The target was the transcriptional coactivator p15 (PC4) C-terminal domain-containing protein from Bacillaceae.

Target sequence, possibly a single domain: MKRLIWNSDNGKYRVLVRHFEGDPGPLVDYWKLKPNGKKQSIRYKDLPNYVLEQIEIMKSQIMFK

Starting minibinder sequence: HSIDDIDIISEYDPDDEGSLEITLKEYKEVLRKVLKKNPDIKISPSLKVRIKKNIDDDGNIFYNLYIYDIGGGRYRFIEYPPKED

A model of the two together, with the target as the first chain:
Amino acid sequence: MKRLIWNSDNGKYRVLVRHFEGDPGPLVDYWKLKPNGKKQSIRYKDLPNYVLEQIEIMKSQIMFK
Amino acid sequence: HSIDDIDIISEYDPDDEGSLEITLKEYKEVLRKVLKKNPDIKISPSLKVRIKKNIDDDGNIFYNLYIYDIGGGRYRFIEYPPKED
Repeated sequence: MKRLIWNSDNGKYRVLVRHFEGDPGPLVDYWKLKPNGKKQSIRYKDLPNYVLEQIEIMKSQIMFK
Repeated sequence: HSIDDIDIISEYDPDDEGSLEITLKEYKEVLRKVLKKNPDIKISPSLKVRIKKNIDDDGNIFYNLYIYDIGGGRYRFIEYPPKED
């Protein structure tokens, strides 16, 4: 299993991308980060554009390797 | 083929304040509704589904489904119910 993790510079978002051998595509998880240090489920369409762009970069990176 | 033939993995993340546990009855009901709205997804033994139940900050329940057609090399991500404008 390959794994990439990213935290936004402003500390508000986290993205995790995983790829299990044999799977035709990656698994993408994303959260907003609360001030209490906890993560919170958020809808994909509520993510800022810079997070959406980062998700696509990471999906490409994990499948390329 | 039926929903009972699908390899389903339910996800629960205890470190995610919005992650909720899901029952067998509930994930079958959600998957049935998603497949009805996506008729191009054919039920088969090669289909795998990962499902995560969530609640957002406003208290709205939503589900993330990752649907893999291993026989066709295909992959679909679906958020249900879709967010309305």

All structures and outcomes described here were predicted computationally, and none was measured in an experiment.

## Variant 1: position 50

Binder arginine 50, which lay against target Leu27 from the second strand, was mutated to tyrosine. Predicted binding stayed about level with the starting design, which remained the current lead. The tyrosine kept the Leu27 contact and hydrogen-bonded to target Asp23. Elsewhere, binder Phe77 and Lys83 gained contacts, but binder Lys52 lost its hydrogen bond to target Ser41, so the changes may have offset one another.

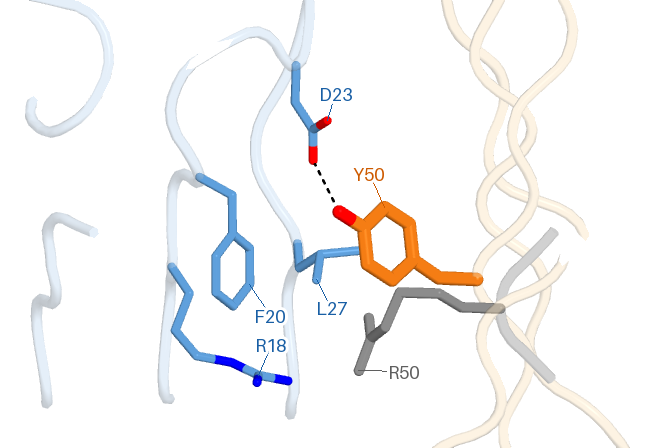
Arginine 50 to tyrosine, with the old side chain in gray, the new one in orange and target Arg18, Phe20, Asp23 and Leu27 in blue. Dashes in these pictures mark polar contacts in a single prediction; only those that persist from model to model count as bonds in the text.

## Variant 2: positions 62 and 82

This variant combined phenylalanine 62 to valine with proline 82 to lysine. Binder Phe62, on the third strand, covered target Ser41, Ile42 and Arg43, while the loop proline only grazed Arg43. As a result of the pair, predicted affinity fell, and neither mutation was kept. The valine reached only Arg43, the lysine stayed peripheral, and binder Asp16 and Lys52 lost contacts with target Ser41. Removal of the broad aromatic ring was the likelier cause, although it was not tested alone.

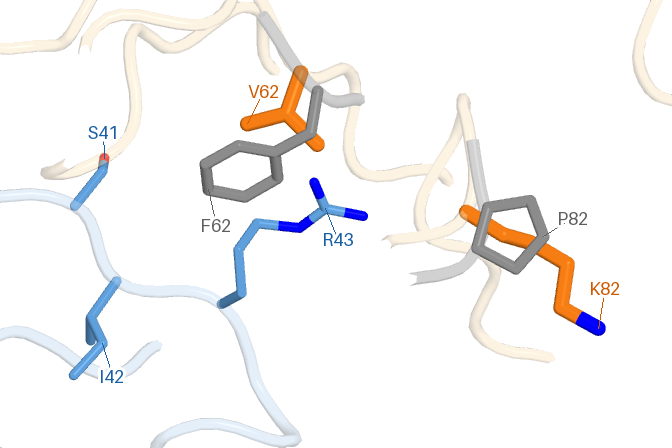
Phenylalanine 62 to valine and proline 82 to lysine, with target Ser41, Ile42 and Arg43.

## Variant 3: position 74

On the binder's fourth strand, arginine 74, which made only glancing contact with target Pro24, was changed to tyrosine. Versus the current lead, the variant was predicted to be about an equally good binder, and it was not adopted. The tyrosine was just as marginal, suggesting that this position contributed little to the interface.

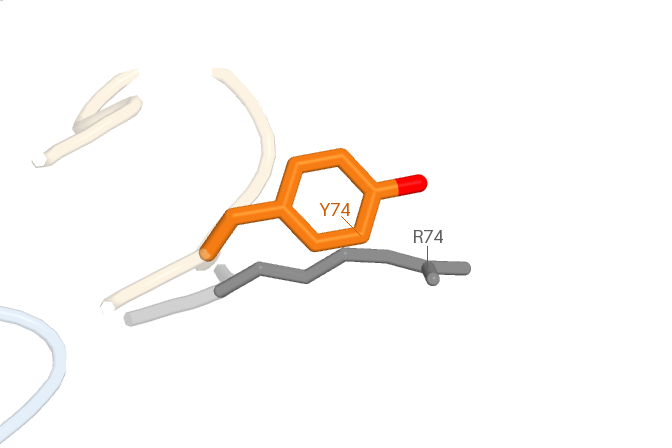
Arginine 74 to tyrosine, with no target residue near enough to be drawn.

## Variant 4: positions 17 and 79

Glutamate 17 to lysine was paired with glutamate 79 to aspartate. In a binder loop, Glu17 formed a salt bridge with target Lys34, lay against Lys38 and hydrogen-bonded to Asn36 and the Lys39 backbone. Binder Glu79, on the fourth strand, formed a salt bridge with target Arg43 and a hydrogen bond to the Tyr44 backbone. For this variant, modelled binding deteriorated, and both mutations were dropped.

Binder Lys17 retained only a faint contact with target Lys39, plausibly because that lysine-rich stretch repelled it. The shorter aspartate bonded to the backbone of target Tyr44 and Lys45 but no longer formed the Arg43 salt bridge. Either mutation could have caused the decline.

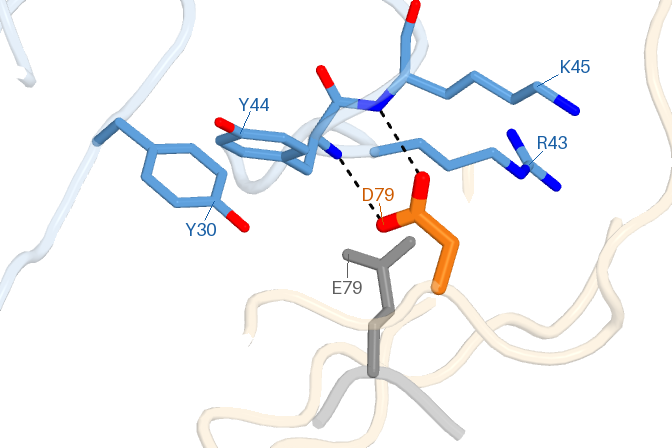
Glutamate 79 to aspartate, with target Tyr30, Arg43, Tyr44 and Lys45.

## Variant 5: position 79

Binder glutamate 79, the partner of target Arg43 and the Tyr44 backbone, was mutated alone to leucine. Carrying this mutation, the binder was predicted to be severely impaired in binding relative to the current lead, which was retained. The variant could not be placed reliably on the target, so its contacts were unknown. A leucine side chain can form neither salt bridges nor hydrogen bonds, which probably left this polar site unsatisfied.

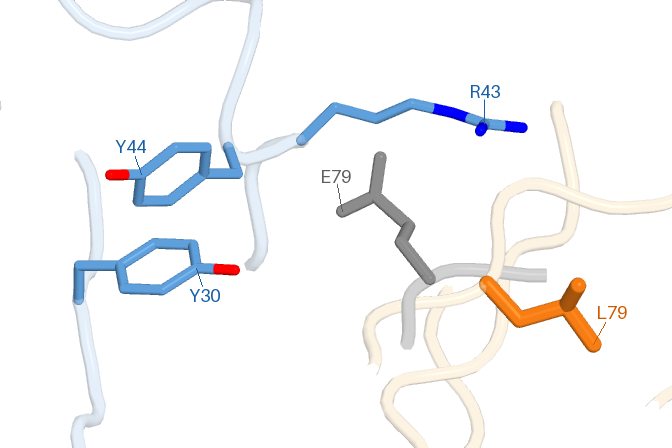
Glutamate 79 to leucine, with the variant overlaid on the earlier design's pose beside target Tyr30, Arg43 and Tyr44.

## Variant 6: position 68

Tyrosine 68 to leucine replaced a ring on the binder's third strand that rested against target Pro24 and Leu27. Predicted binding held roughly steady, and the tyrosine was kept. The leucine still met Pro24 but fell short of Leu27. That contact may have been dispensable because binder Arg50 and Tyr66 also covered the same target residue.

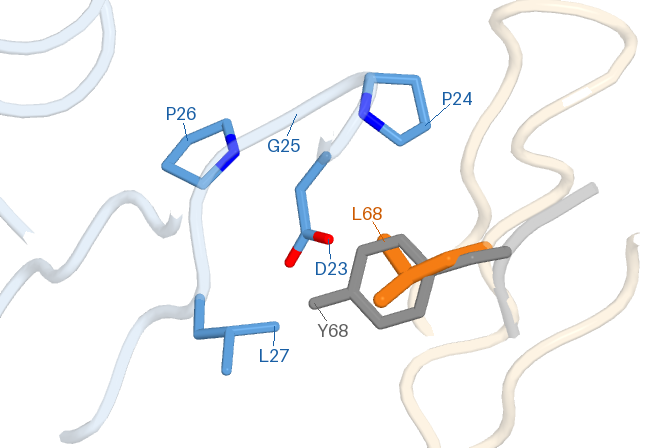
Tyrosine 68 to leucine, with target Asp23, Pro24, Gly25, Pro26 and Leu27.

## Variant 7: positions 81 and 83

Proline 81 to alanine and lysine 83 to aspartate were introduced in the binder's C-terminal tail. The proline's backbone had hydrogen-bonded to target Arg43, while the lysine lay against Arg43 and formed a salt bridge with target Asp46. As a result of these mutations, predicted affinity was gained, and the variant became the current lead.

Both positions largely withdrew from the target, and binder Glu84 formed a new salt bridge with target Arg43. A more flexible, more acidic tail may have suited that arginine, but the contributions of the two mutations could not be separated.

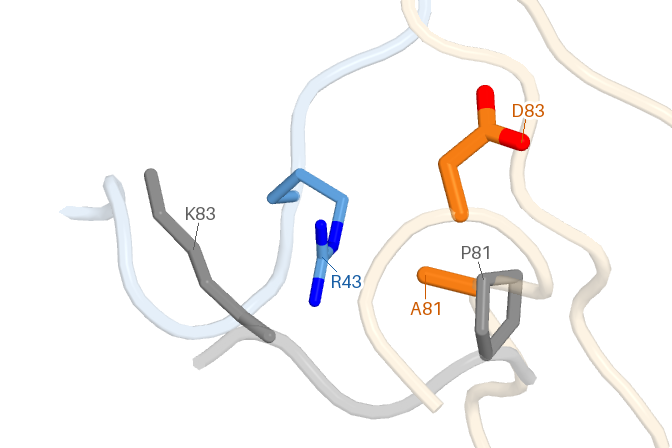
Proline 81 to alanine and lysine 83 to aspartate near target Arg43, with the old binder overlaid on the new pose.

## Variant 8: position 79

Binder glutamate 79 was changed to glutamine. In the current lead, the glutamate formed a salt bridge with target Arg43 and hydrogen-bonded to Tyr30 and the Tyr44 backbone. Versus that lead, the variant was predicted to be the weaker binder, and it was set aside. Glutamine preserved the hydrogen bonds and the packing but lost the salt bridge. Because the two side chains are nearly alike in shape, this pointed to a need for negative charge, consistent with the leucine and aspartate variants.

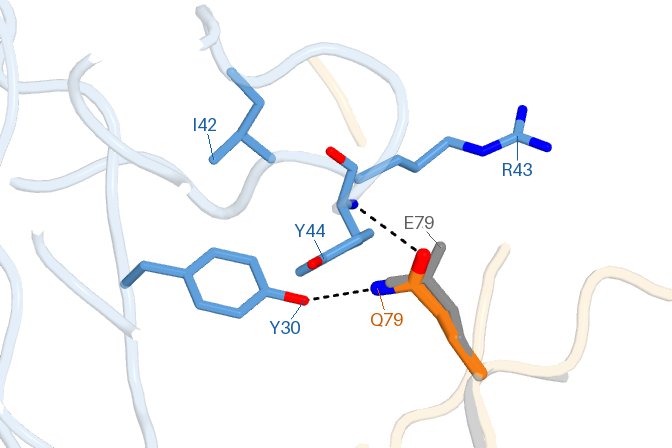
Glutamate 79 to glutamine, with target Tyr30, Ile42, Arg43 and Tyr44.

## Variant 9: position 50

Arginine 50 to tyrosine was tested on the binder with the altered tail, where the arginine still touched target Leu27. For this variant, computed binding persisted essentially unchanged, and the mutation was not carried forward. The tyrosine again contacted Leu27 and hydrogen-bonded to target Asp23, while binder Phe77 and Glu79 settled against target Tyr44. These added contacts apparently offered little net advantage.

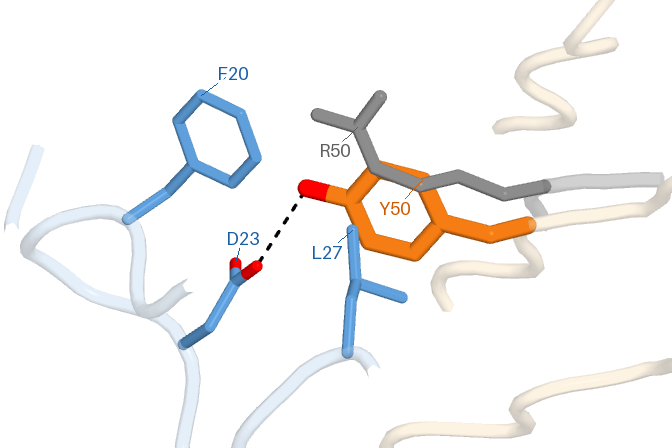
Arginine 50 to tyrosine, with target Phe20, Asp23 and Leu27.

## Variant 10: position 69

Aspartate 69, which only brushed target Pro24 from the binder's third strand, was mutated to glutamine. Carrying this mutation, the binder was about unchanged in predicted binding, so the current lead stood. The glutamine engaged the target no further, and the lost charge probably mattered little because it had no partner across the interface.

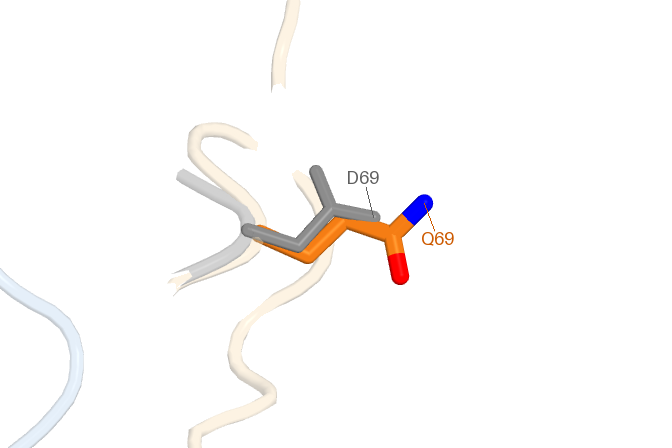
Aspartate 69 to glutamine, with no target residue close enough to appear.

## Variant 11: position 56

Aspartate 56 to tyrosine altered a residue on the binder's second strand that lightly touched target Gln40, Ser41 and Arg43. Predicted binding went down, and the aspartate was retained. The new ring lay against target Trp31, Lys39, Gln40 and Ser41, the patch occupied by binder Asp16, which lost its hydrogen bonds to Ser41. The bulky side chain may have disturbed the neighbouring binder loop at a cost greater than its own contacts repaid.

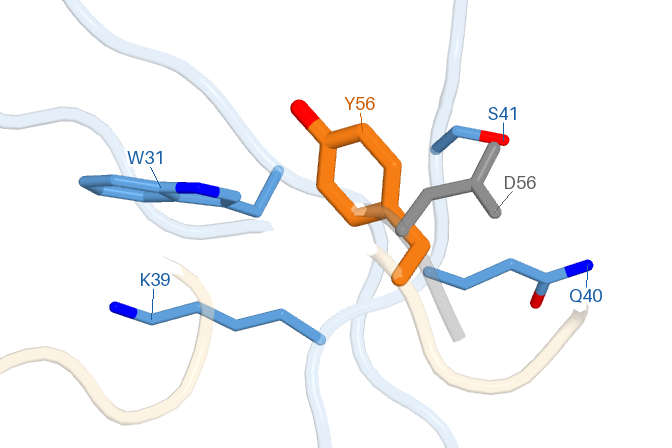
Aspartate 56 to tyrosine beside target Trp31, Lys39, Gln40 and Ser41, with the old binder overlaid on the new pose.

## Variant 12: position 73

Binder glycine 73, on the fourth strand and just within reach of target Pro24, was mutated to methionine. As a result, predicted affinity was neither clearly gained nor lost, and the glycine stayed. The methionine made fuller contact with Pro24, but a small hydrophobic contact at the edge of the site was presumably worth little.

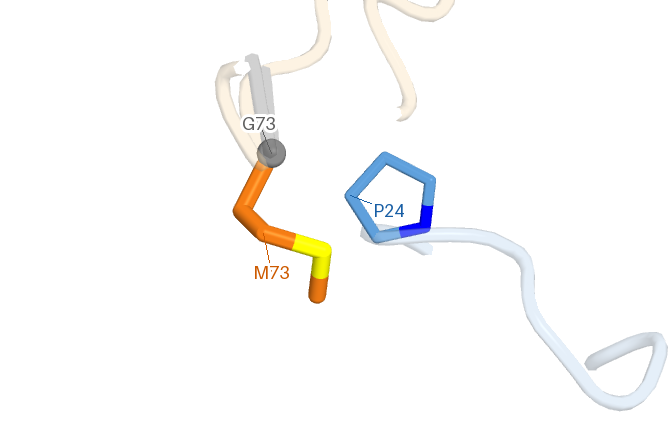
Glycine 73 to methionine, with target Pro24.

## Variant 13: position 27

Tyrosine 27 to isoleucine changed a residue in the binder's first helix that had no persistent contact with the target. Versus the current lead, the variant was predicted to be the stronger binder, and it took over as lead. The isoleucine likewise made no stable contact, so its own interactions did not explain the gain. Elsewhere, binder Arg50 formed a salt bridge with target Asp23, and binder Phe77 met target Tyr44. Altered packing within the binder may have shifted these strand residues.

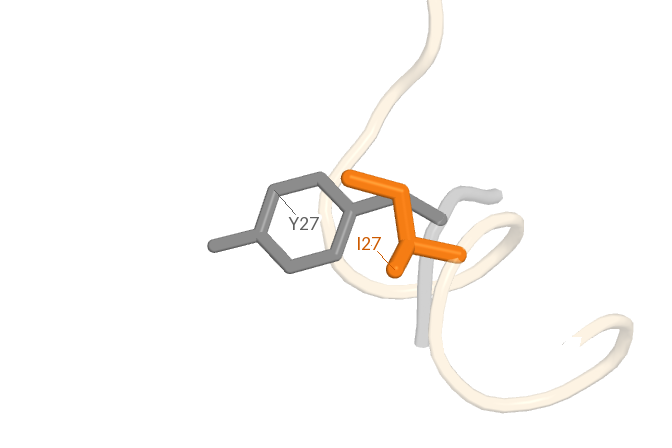
Tyrosine 27 to isoleucine, with no target residue within drawing range.

## Variant 14: positions 16 and 17

Aspartate 16 to leucine and glutamate 17 to serine were made in the same binder loop. The aspartate had hydrogen-bonded to target Trp31 and Ser41 and touched Lys39 and Gln40. The glutamate had formed a salt bridge with target Lys34, touched Lys38 and paired with the Lys39 backbone. For this variant, predicted binding remained much the same, and neither mutation was adopted.

The leucine kept much of the packing without the hydrogen bonds. The serine hydrogen-bonded to target Lys34 and added backbone pairing with target Ser41, which may have compensated for the polar contacts lost.

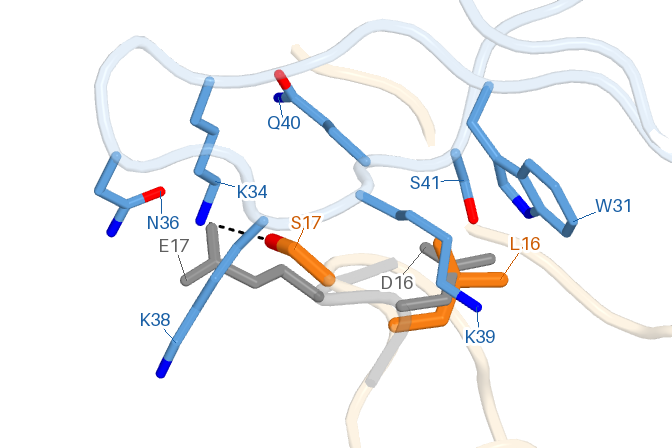
Aspartate 16 to leucine and glutamate 17 to serine, with target Trp31, Lys34, Asn36 and Lys38 through Ser41.

## Variant 15: position 16

Binder aspartate 16, in contact with target Trp31, Lys39, Gln40 and Ser41, was mutated alone to alanine. Carrying this mutation, the binder was improved in predicted binding and became the current lead. The alanine touched only target Lys39, but binder Glu17 now lay against target Gln40 and paired with the Ser41 backbone.

The small side chain may have let the loop settle along the target's main chain. Similar pairing had appeared in the leucine and serine variant without a net gain, perhaps because that variant was bulkier at position 16 or lacked the salt bridge to target Lys34.

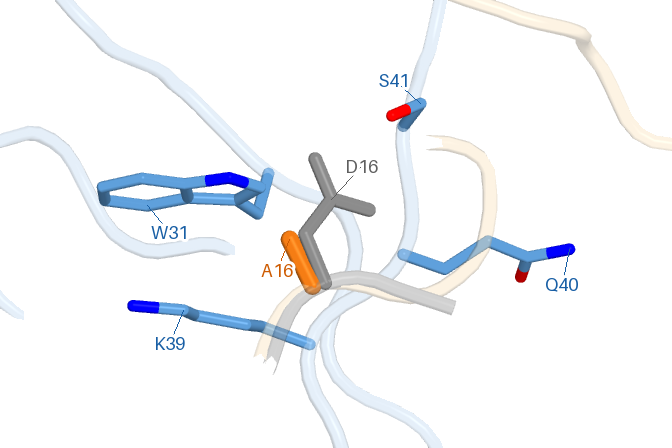
Aspartate 16 to alanine, with target Trp31, Lys39, Gln40 and Ser41.

## Variant 16: positions 15 and 75

Aspartate 15 to glutamate was combined with tyrosine 75 to serine. Binder Asp15, in a loop, skimmed target Lys38 and Lys39, while binder Tyr75, on the fourth strand, rested on target Gly25 and Pro26. Predicted binding went down, and the current lead was kept. The glutamate remained peripheral, the serine scarcely reached target Pro24 and Gly25, and binder Arg50 lost its salt bridge to target Asp23. Loss of aromatic cover over this target loop was the likelier cause, although neither mutation was isolated.

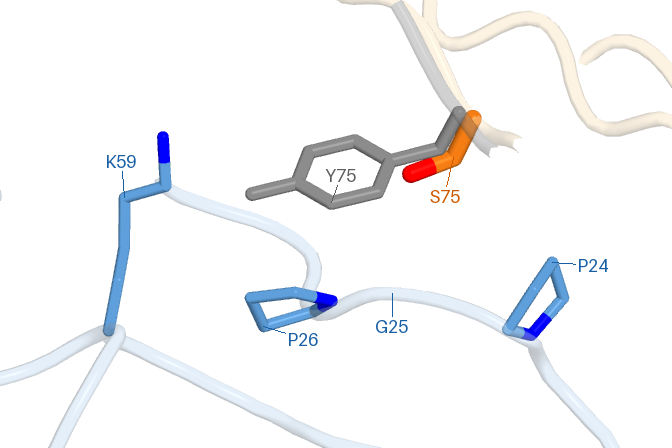
Tyrosine 75 to serine, with target Pro24, Gly25, Pro26 and Lys59.

## Resulting design and target preferences

The best design overall was variant 15, which was predicted to bind far better than the starting design. It carried aspartate 16 to alanine, tyrosine 27 to isoleucine, proline 81 to alanine and lysine 83 to aspartate.

Final binder sequence: HSIDDIDIISEYDPDAEGSLEITLKEIKEVLRKVLKKNPDIKISPSLKVRIKKNIDDDGNIFYNLYIYDIGGGRYRFIEYAPDED

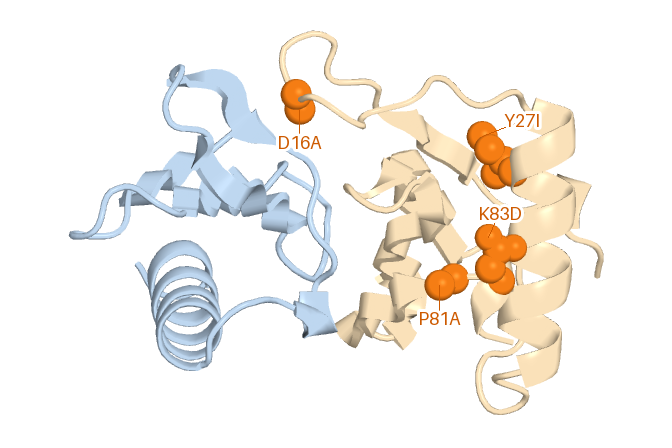
The final complex, with the target in pale blue, the binder in pale orange and the side chains that differ from the start as orange spheres.

The predictions favored acidic side chains facing the target's basic residues. The clearest case was binder Glu79, which appeared to have both the charge and the reach for target Arg43 while hydrogen-bonding to Tyr30 and the Tyr44 backbone. Binder Glu84 engaged the same arginine from an acidic tail, and binder Asp13 and Glu17 paired with target Lys39 and Lys34, respectively. Alanine at binder position 16 was favored beside Glu17, whose backbone bonded to that of target Lys39 and Ser41.

Aromatic side chains appeared to suit the target's loops, with binder Phe62 over target Ser41 through Arg43 and binder Tyr75 over target Gly25 and Pro26. Binder Tyr66 and Phe77 added packing, and binder Lys48, Arg50 and Lys52 met the acidic target residues Asp23 or Asp29, although of these only position 50 was varied. Isoleucine at binder position 27 seemed to help indirectly.

The predictions disfavored a neutral residue at binder position 79 and a bulky ring at 56. On the weaker evidence of paired mutations, they also disfavored lysine at 17, aspartate at 79 and small side chains at 62 or 75. The substitutions tried at 50, 68, 69, 73 and 74 made little difference. Overall, the favored designs kept the main charged and aromatic contacts and changed residues that appeared to let other parts of the binder engage the target.